Engineer: The target is a CBS domain containing membrane protein from Gammaproteobacteria.

Target sequence, possibly a single domain: MKINSIMQDRVVTVDHEASLWEVKMVFDNTRFHHLLVTENNILVGVLSDRDYLKAVSPNLGSATQSKADTDSLNTRVKTIMSTKLHTLSPDNTVLDAVKLFNQRSISCIPIVNEDMTIAGIISWRDIMKTIEALQG

Starting nanobody: QGQLVESGGGLVQPGGSLRLSCADAGSTLSPSVSGWYRQAPGKERELVARIYRDGRTYYADFVKGRFTISRDNAKSTLYLQMNSLKPEDTAMYYCAKLLIEPDFELKRYWGQGTRVTVSA

Co-folded model of the target and the binder:
């Protein structure tokens, strides 16, 4: 079974020069746990909601929020993103994804085309949904 | 994996031209996305131009039609033709390639750089 058949092709990306203001908008308004970071449509990083929370003030959105707290959002995405990435193609197998998840401490795998543009994202949840469907 | 080696930099007057070359001595550039970056003193490295596997190109806004990226797959060489050079183009120029390793790691490789100086 190929990754193309089970991957999420609707992904949220941000430009690597974007600020954490844009990241905040995405995480505040969606249920996504990961963003793919691009340089002119080429994957260059991944940013998790946990990475974002570590980078910003814990006082954001509180009654005691200050200007210094909101200034933490001026940080550019490229300064905090993960750049050691493991990727697969749409033509890789689901087994390739399972092995990669088992070999690495990762929660998602970006899927890229041969030209390094983003094709999708795959998580354990996507694999588990596929297993459920095969039993039906 | 090969070593990226830039050449063709130098001193040139405003309005002049240079052709930068990047040789990939140990492998080909065709299975990767390749590009040129530059870094002026005290500034961050920035993308100048990119060429994709299918031959499509991208240029940063500041290029404004003055530069042309190209690739010779037979020679495993990436080029940047720079025309109408300006003092603000003064920088160290780096070539880079992006590829996926056999263990699925996405890696970007950099050359050592070649210096371009544009001054009266």
């Amino acid at each position: 079974m190929k990754i193309n058949s089970i991957m999420q092709d609707r992904v949220v990306t941000v430009d690597h020069e974007a600020s954490l203001w844009e990241v905040k908008m995405v995480f505040d308004n969606t249920r996504f746990h990961h963003l793919l970071v691009t340089e002119n449509n080429i994957l260059v990083g991944v940013l998790s909601d946990r990475d974002y929370l570590k980078a910003v003030s814990p006082n954001l959105g509180s009654a005691t929020q200050s200007k210094a707290d909101t200034d933490s959002l001026n940080t550019r995405v490229k300064t905090i993103m993960s750049t050691k990435l493991h990727t697969l193609s749409p033509d890789n197998t689901v087994l390739d994804a399972v092995k990669l998840f088992n070999q690495r401490s990762i929660s998602c795998i970006p899927i890229v085309n041969e030209d390094m543009t983003i094709a999708g994202i795959i998580s354990w949840r996507d694999i588990m949904k596929t297993i459920e469907a095969l039993q039906g | 994996q090969g070593q990226l080696v830039e050449s063709g930099g130098g001193l040139v007057q405003p309005g002049g031209s240079l052709r930068l070359s990047c040789a990939d001595a140990g492998s080909t550039l065709s299975p990767s996305v390749s590009g040129w970056y530059r870094q002026a003193p005290g500034k961050e490295r920035e993308l100048v131009a990119r060429i994709y596997r299918d031959g499509r190109t991208y240029y940063a806004d500041f290029v404004k039609g003055r530069f042309t990226i190209s690739r010779d797959n037979a020679k495993s060489t990436l080029y940047l033709q720079m025309n109408s050079l300006k003092p603000e183009d003064t920088a160290m120029y780096y070539c880079a390639k992006l590829l996926i390793e056999p263990d699925f790691e996405l890696k970007r490789y950099w050359g050592q750089g070649t210096r371009v100086t544009v001054s009266a």

Analyst: Every structure and binding outcome here is computed, and none is measured.

Engineer: Imagine a binder that differs from the starting design, our reference, only by R50L. How would its affinity compare?

Analyst: Its predicted affinity is far lower. In the binder's CDR2, R50 forms a salt bridge with target E39, hydrogen-bonds to that residue's backbone and rests against target I42. Leucine cannot supply those polar interactions, which may be why the design has no reliable placement.

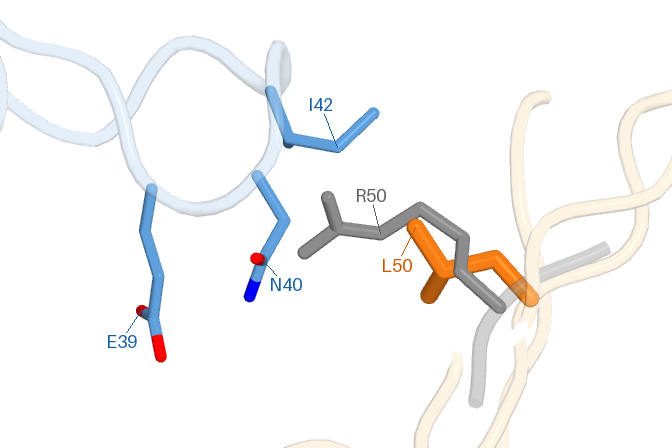
R50L beside target E39, N40 and I42, with the old side chain gray, the new one orange and target residues blue. Here and below, any dashes link polar atoms that lie close in one sampled model; the text goes by what most predictions agree on, which may be fewer bonds.

Engineer: Does P31R/F104G gain or lose affinity against the reference?

Analyst: It is predicted to lose affinity. Binder P31 in CDR1 has no stable contact, while F104 in CDR3 lies against target L88 and L100 and shares a backbone hydrogen bond with T87. Glycine removes the ring and may loosen the loop, but the pose is uncertain and neither mutation is isolated.

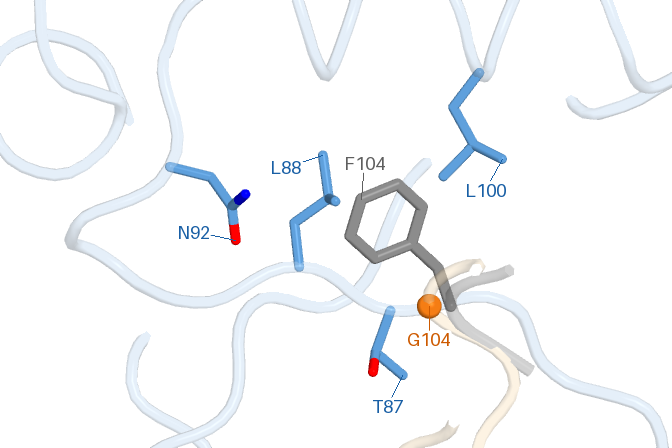
F104G beside target T87, L88, N92 and L100.

Engineer: D103L/F104R: good idea or bad idea for binding?

Analyst: Bad idea; modelled binding drops sharply. Leucine cannot keep binder D103's salt bridge to target R104, and the new arginine puts positive charge where a ring meets the target's leucines. Either could explain why no convincing pose emerges.

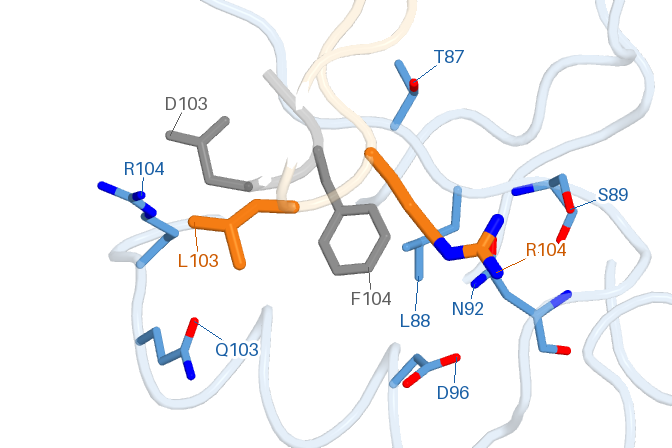
D103L/F104R laid onto the reference pose, near target T87, L88 and R104.

Engineer: If I drop L106F from the panel, do I miss a better binder?

Analyst: No, predicted binding declines. In CDR3, binder L106 nestles among target L43, L85, T87 and M116, with a backbone hydrogen bond to the strand at L85. Phenylalanine is also hydrophobic but may be too bulky, and its placement is unresolved.

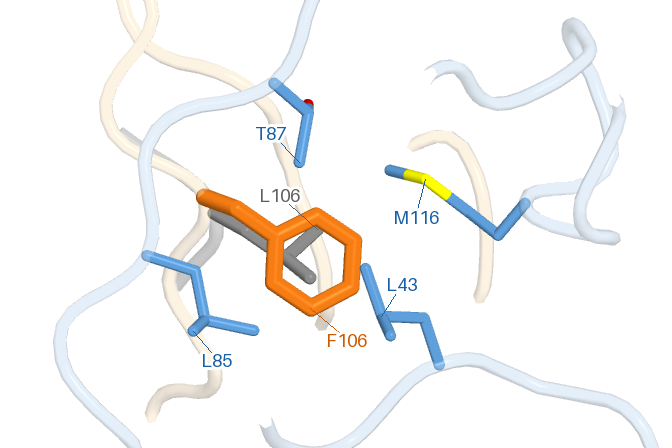
L106F among target L43, L85, T87 and M116.

Engineer: Would F104H/K107T help or hurt the interaction?

Analyst: It is predicted to help, and becomes the reference. Binder H104 still offers a flat ring to target L88 and L100 and retains the backbone bond to T87. Binder position 107, also in CDR3, has no stable contact before or after. The contacts explain neither the gain nor which mutation supplies it.

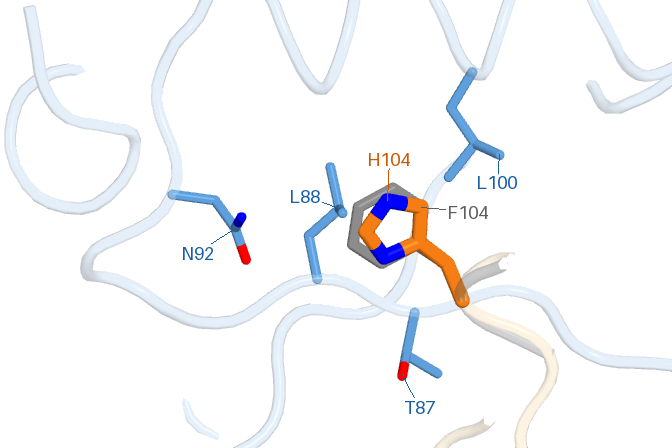
F104H beside target T87, L88, N92 and L100.

Engineer: Suppose L98M is the only change to this new reference. How does affinity compare?

Analyst: Computed affinity is higher, so M98 carries forward. This CDR3 residue keeps leucine's contact with target M116 and also reaches I42. Leucine may be an imperfect fit here, though the added contact need not be the cause of the gain.

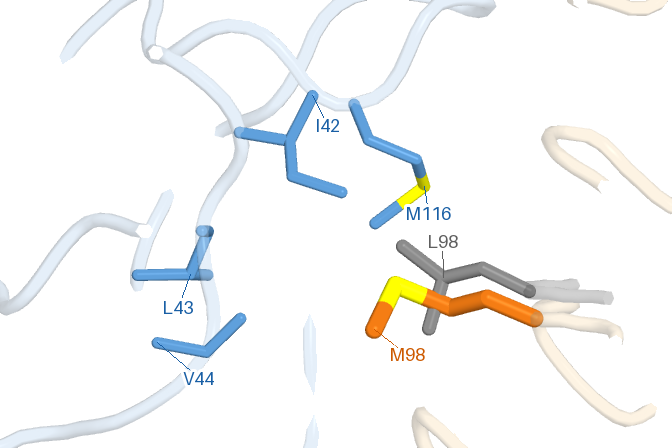
L98M near target I42, L43, V44 and M116.

Engineer: Explain whether D103S/H104F gains or loses affinity.

Analyst: It loses predicted affinity. Binder S103 gives up the salt bridge and only grazes target H86, L100 and R104, while F104 makes the same contacts as histidine. The cost could come from the lost charge pair, the return to phenylalanine, or both.

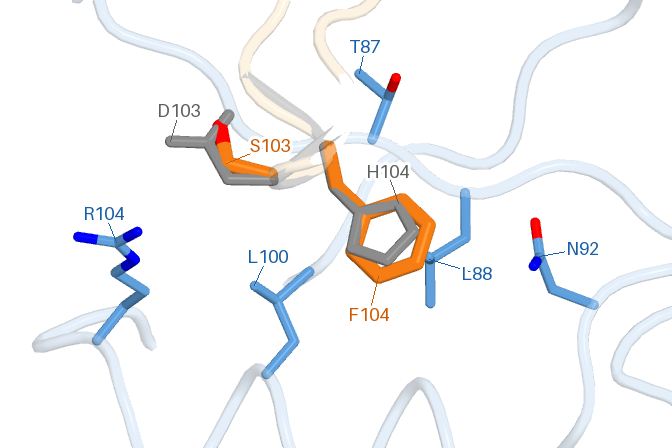
D103S/H104F near target T87, L88, L100 and R104.

Engineer: Is V33L/R56Y a good or bad idea for binding?

Analyst: Bad; expected binding falls steeply. Binder V33 in CDR1 sits against target M116, and R56 in CDR2 pairs with target D115. Leucine may crowd the first site and tyrosine lacks the charge for the second, but there is no dependable pose to check against.

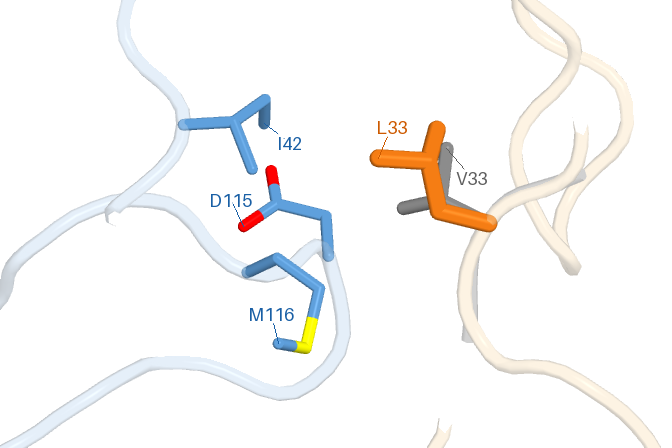
V33L beside target I42, D115 and M116.

Engineer: Would leaving out E101L/D103S mean missing a better binder?

Analyst: No, it is predicted to bind about the same, so the reference stays. Binder position 101 in CDR3 makes no lasting contact either way, and S103 again trades the bridge to target R104 for glancing contacts. Unless L101 compensates, that bridge seems dispensable, which points toward H104F as the cost in D103S/H104F.

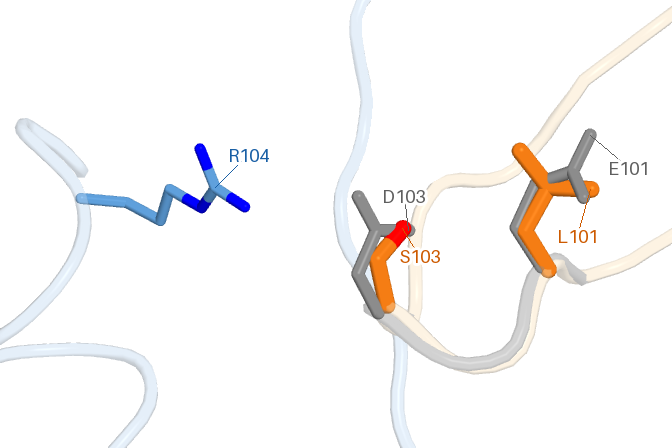
E101L/D103S with target R104.

Engineer: Does Y58D/E105N help or hurt?

Analyst: It hurts badly in the prediction. Binder Y58 in CDR2 leans on target N40 and hydrogen-bonds to it, whereas D58 has no consistent partner. In CDR3, E105 only brushes target K84, L85 and H86, while N105 settles against H86 with a hydrogen bond. Binder R56 also gains packing against target D115. Losing the tyrosine plausibly outweighs these additions, though the mutations are not separated.

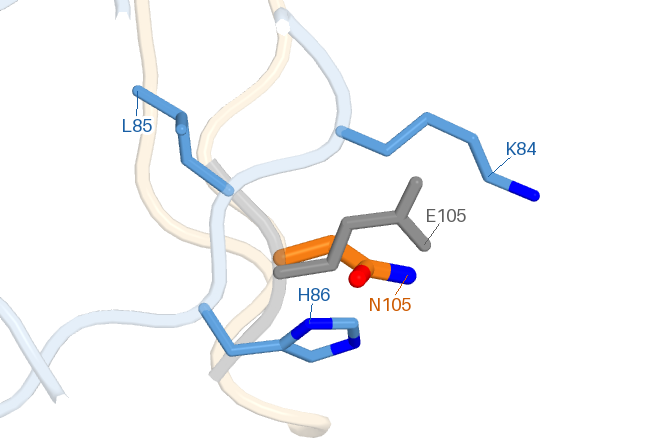
E105N beside target K84, L85 and H86.

Engineer: Picture the reference with P31R/M98N. Where does its affinity stand?

Analyst: It is predicted to be higher, and this design becomes the reference. Binder R31, like the proline, has no stable contact, and N98 keeps target M116 but loses I42. Elsewhere, binder V33 picks up target D115, and binder S32 loses its contact with M116. These shifts don't clearly explain the gain, and neither mutation can take sole credit.

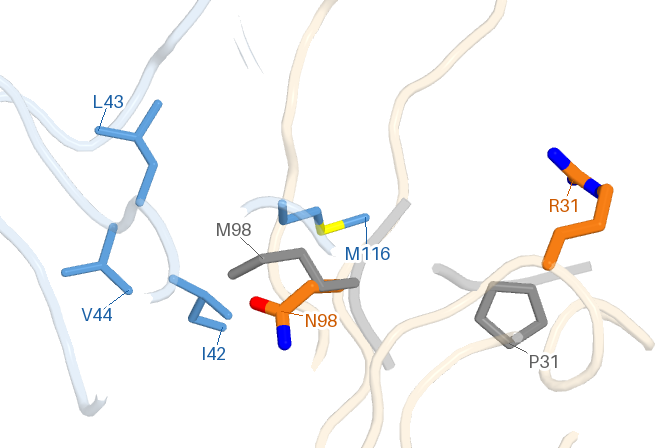
P31R/M98N with target I42, L43, V44 and M116.

Engineer: Does V33R gain or lose affinity?

Analyst: It loses a great deal of modelled affinity. The binder's compact valine fits against target D115 and M116. Arginine might seem a partner for that aspartate, yet no credible pose results, suggesting too little room for a long, charged side chain.

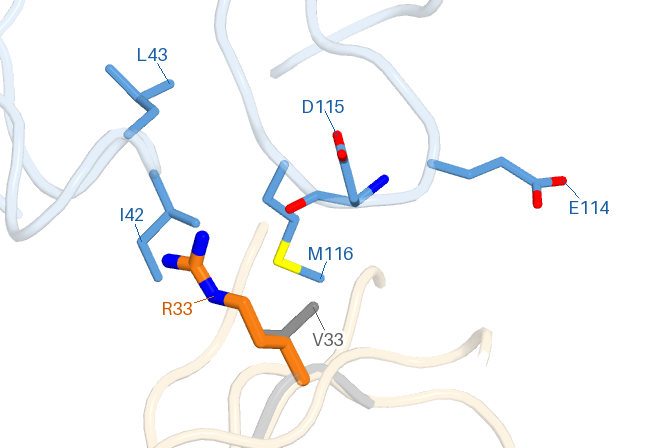
V33R laid onto the reference pose, near target I42, E114, D115 and M116.

Engineer: And L106V, good idea or bad?

Analyst: Bad; computed binding drops. Binder V106 preserves the backbone bond to target L85 and still touches L85 and T87, but no longer reaches L43 or M116. Binder V33 gains a contact with target I42, apparently too little to compensate. Since phenylalanine also fares worse, leucine's size and shape seem to suit this hydrophobic patch.

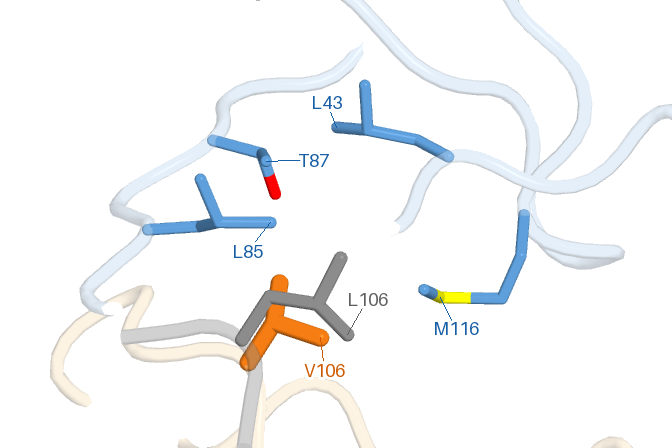
L106V among target L43, L85, T87 and M116.

Engineer: Would I miss a better binder by skipping R50Y/L106V?

Analyst: No, predicted binding declines severely. Binder Y50 hydrogen-bonds to target E39 and still meets I42, but loses arginine's salt bridge and its bonds to the backbones of E39 and N40. Binder V106 loses only target L43 this time. L106V alone costs less, so replacing the arginine probably adds substantial harm.

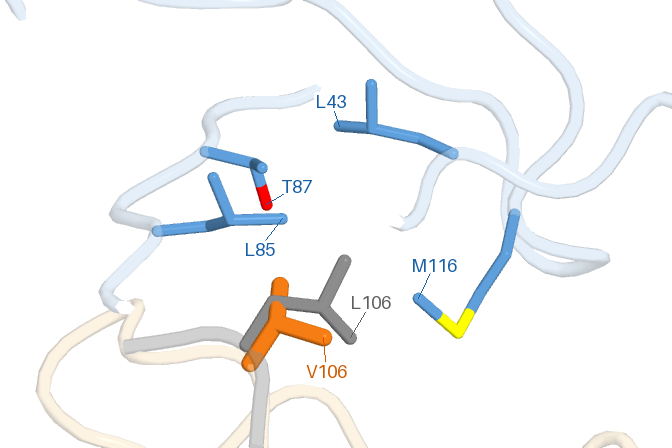
L106V in the R50Y/L106V design, with target L43, L85, T87 and M116.

Engineer: Would R50N/I100E help or hurt the interaction?

Analyst: It is expected to hurt greatly. Asparagine lacks the reach and charge that binder R50 brings to target E39, and glutamate puts a charge where I100 in CDR3 lies against target M116. Both could contribute, but the design has no trustworthy pose.

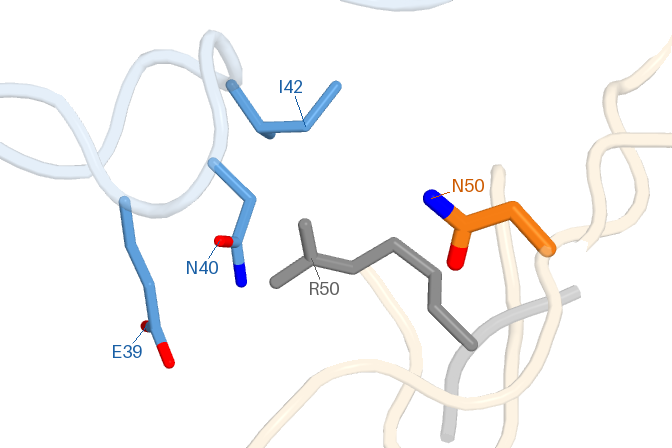
R50N beside target E39, N40 and I42.

Engineer: Which design is best overall?

Analyst: The one carrying P31R/L98N/F104H/K107T relative to the start. Its predicted binding is far better than the starting design's, with moderate confidence in the modelled interface.

Final sequence: QGQLVESGGGLVQPGGSLRLSCADAGSTLSRSVSGWYRQAPGKERELVARIYRDGRTYYADFVKGRFTISRDNAKSTLYLQMNSLKPEDTAMYYCAKNLIEPDHELTRYWGQGTRVTVSA

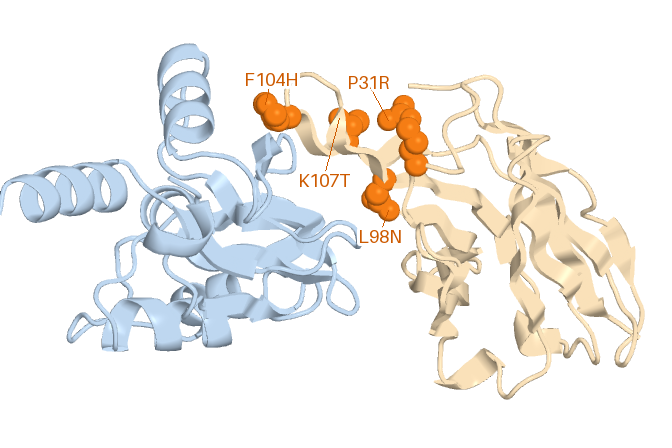
The whole final complex, with the target pale blue, the binder pale orange and side chains that differ from the start as orange spheres.

Engineer: What does this target want from a binder?

Analyst: The predictions favor arginine at binder position 50, pairing with target E39 and bonding to the nearby backbone, and leucine at 106, filling the patch around target L43, L85 and M116. CDR3 also bonds backbone to backbone with target L85 and T87. Compact V33 appears to suit the surface at target M116. Paired mutations suggest, less firmly, keeping binder Y58 against target N40, a positive R56, a hydrophobic I100 and a ring at 104, preferably histidine.

Binder position 98 is more adaptable: methionine is favored over leucine, and asparagine does well alongside R31. The salt bridge from binder D103 looks optional. Binder Y37 and R108 engage target E39, and binder E44 pairs with target R76 and K78, but their importance is untested.

The predictions argue against replacing the binder's R50, putting a larger residue at 33, making 106 bulkier or shorter, or stripping the rings from 58 and 104.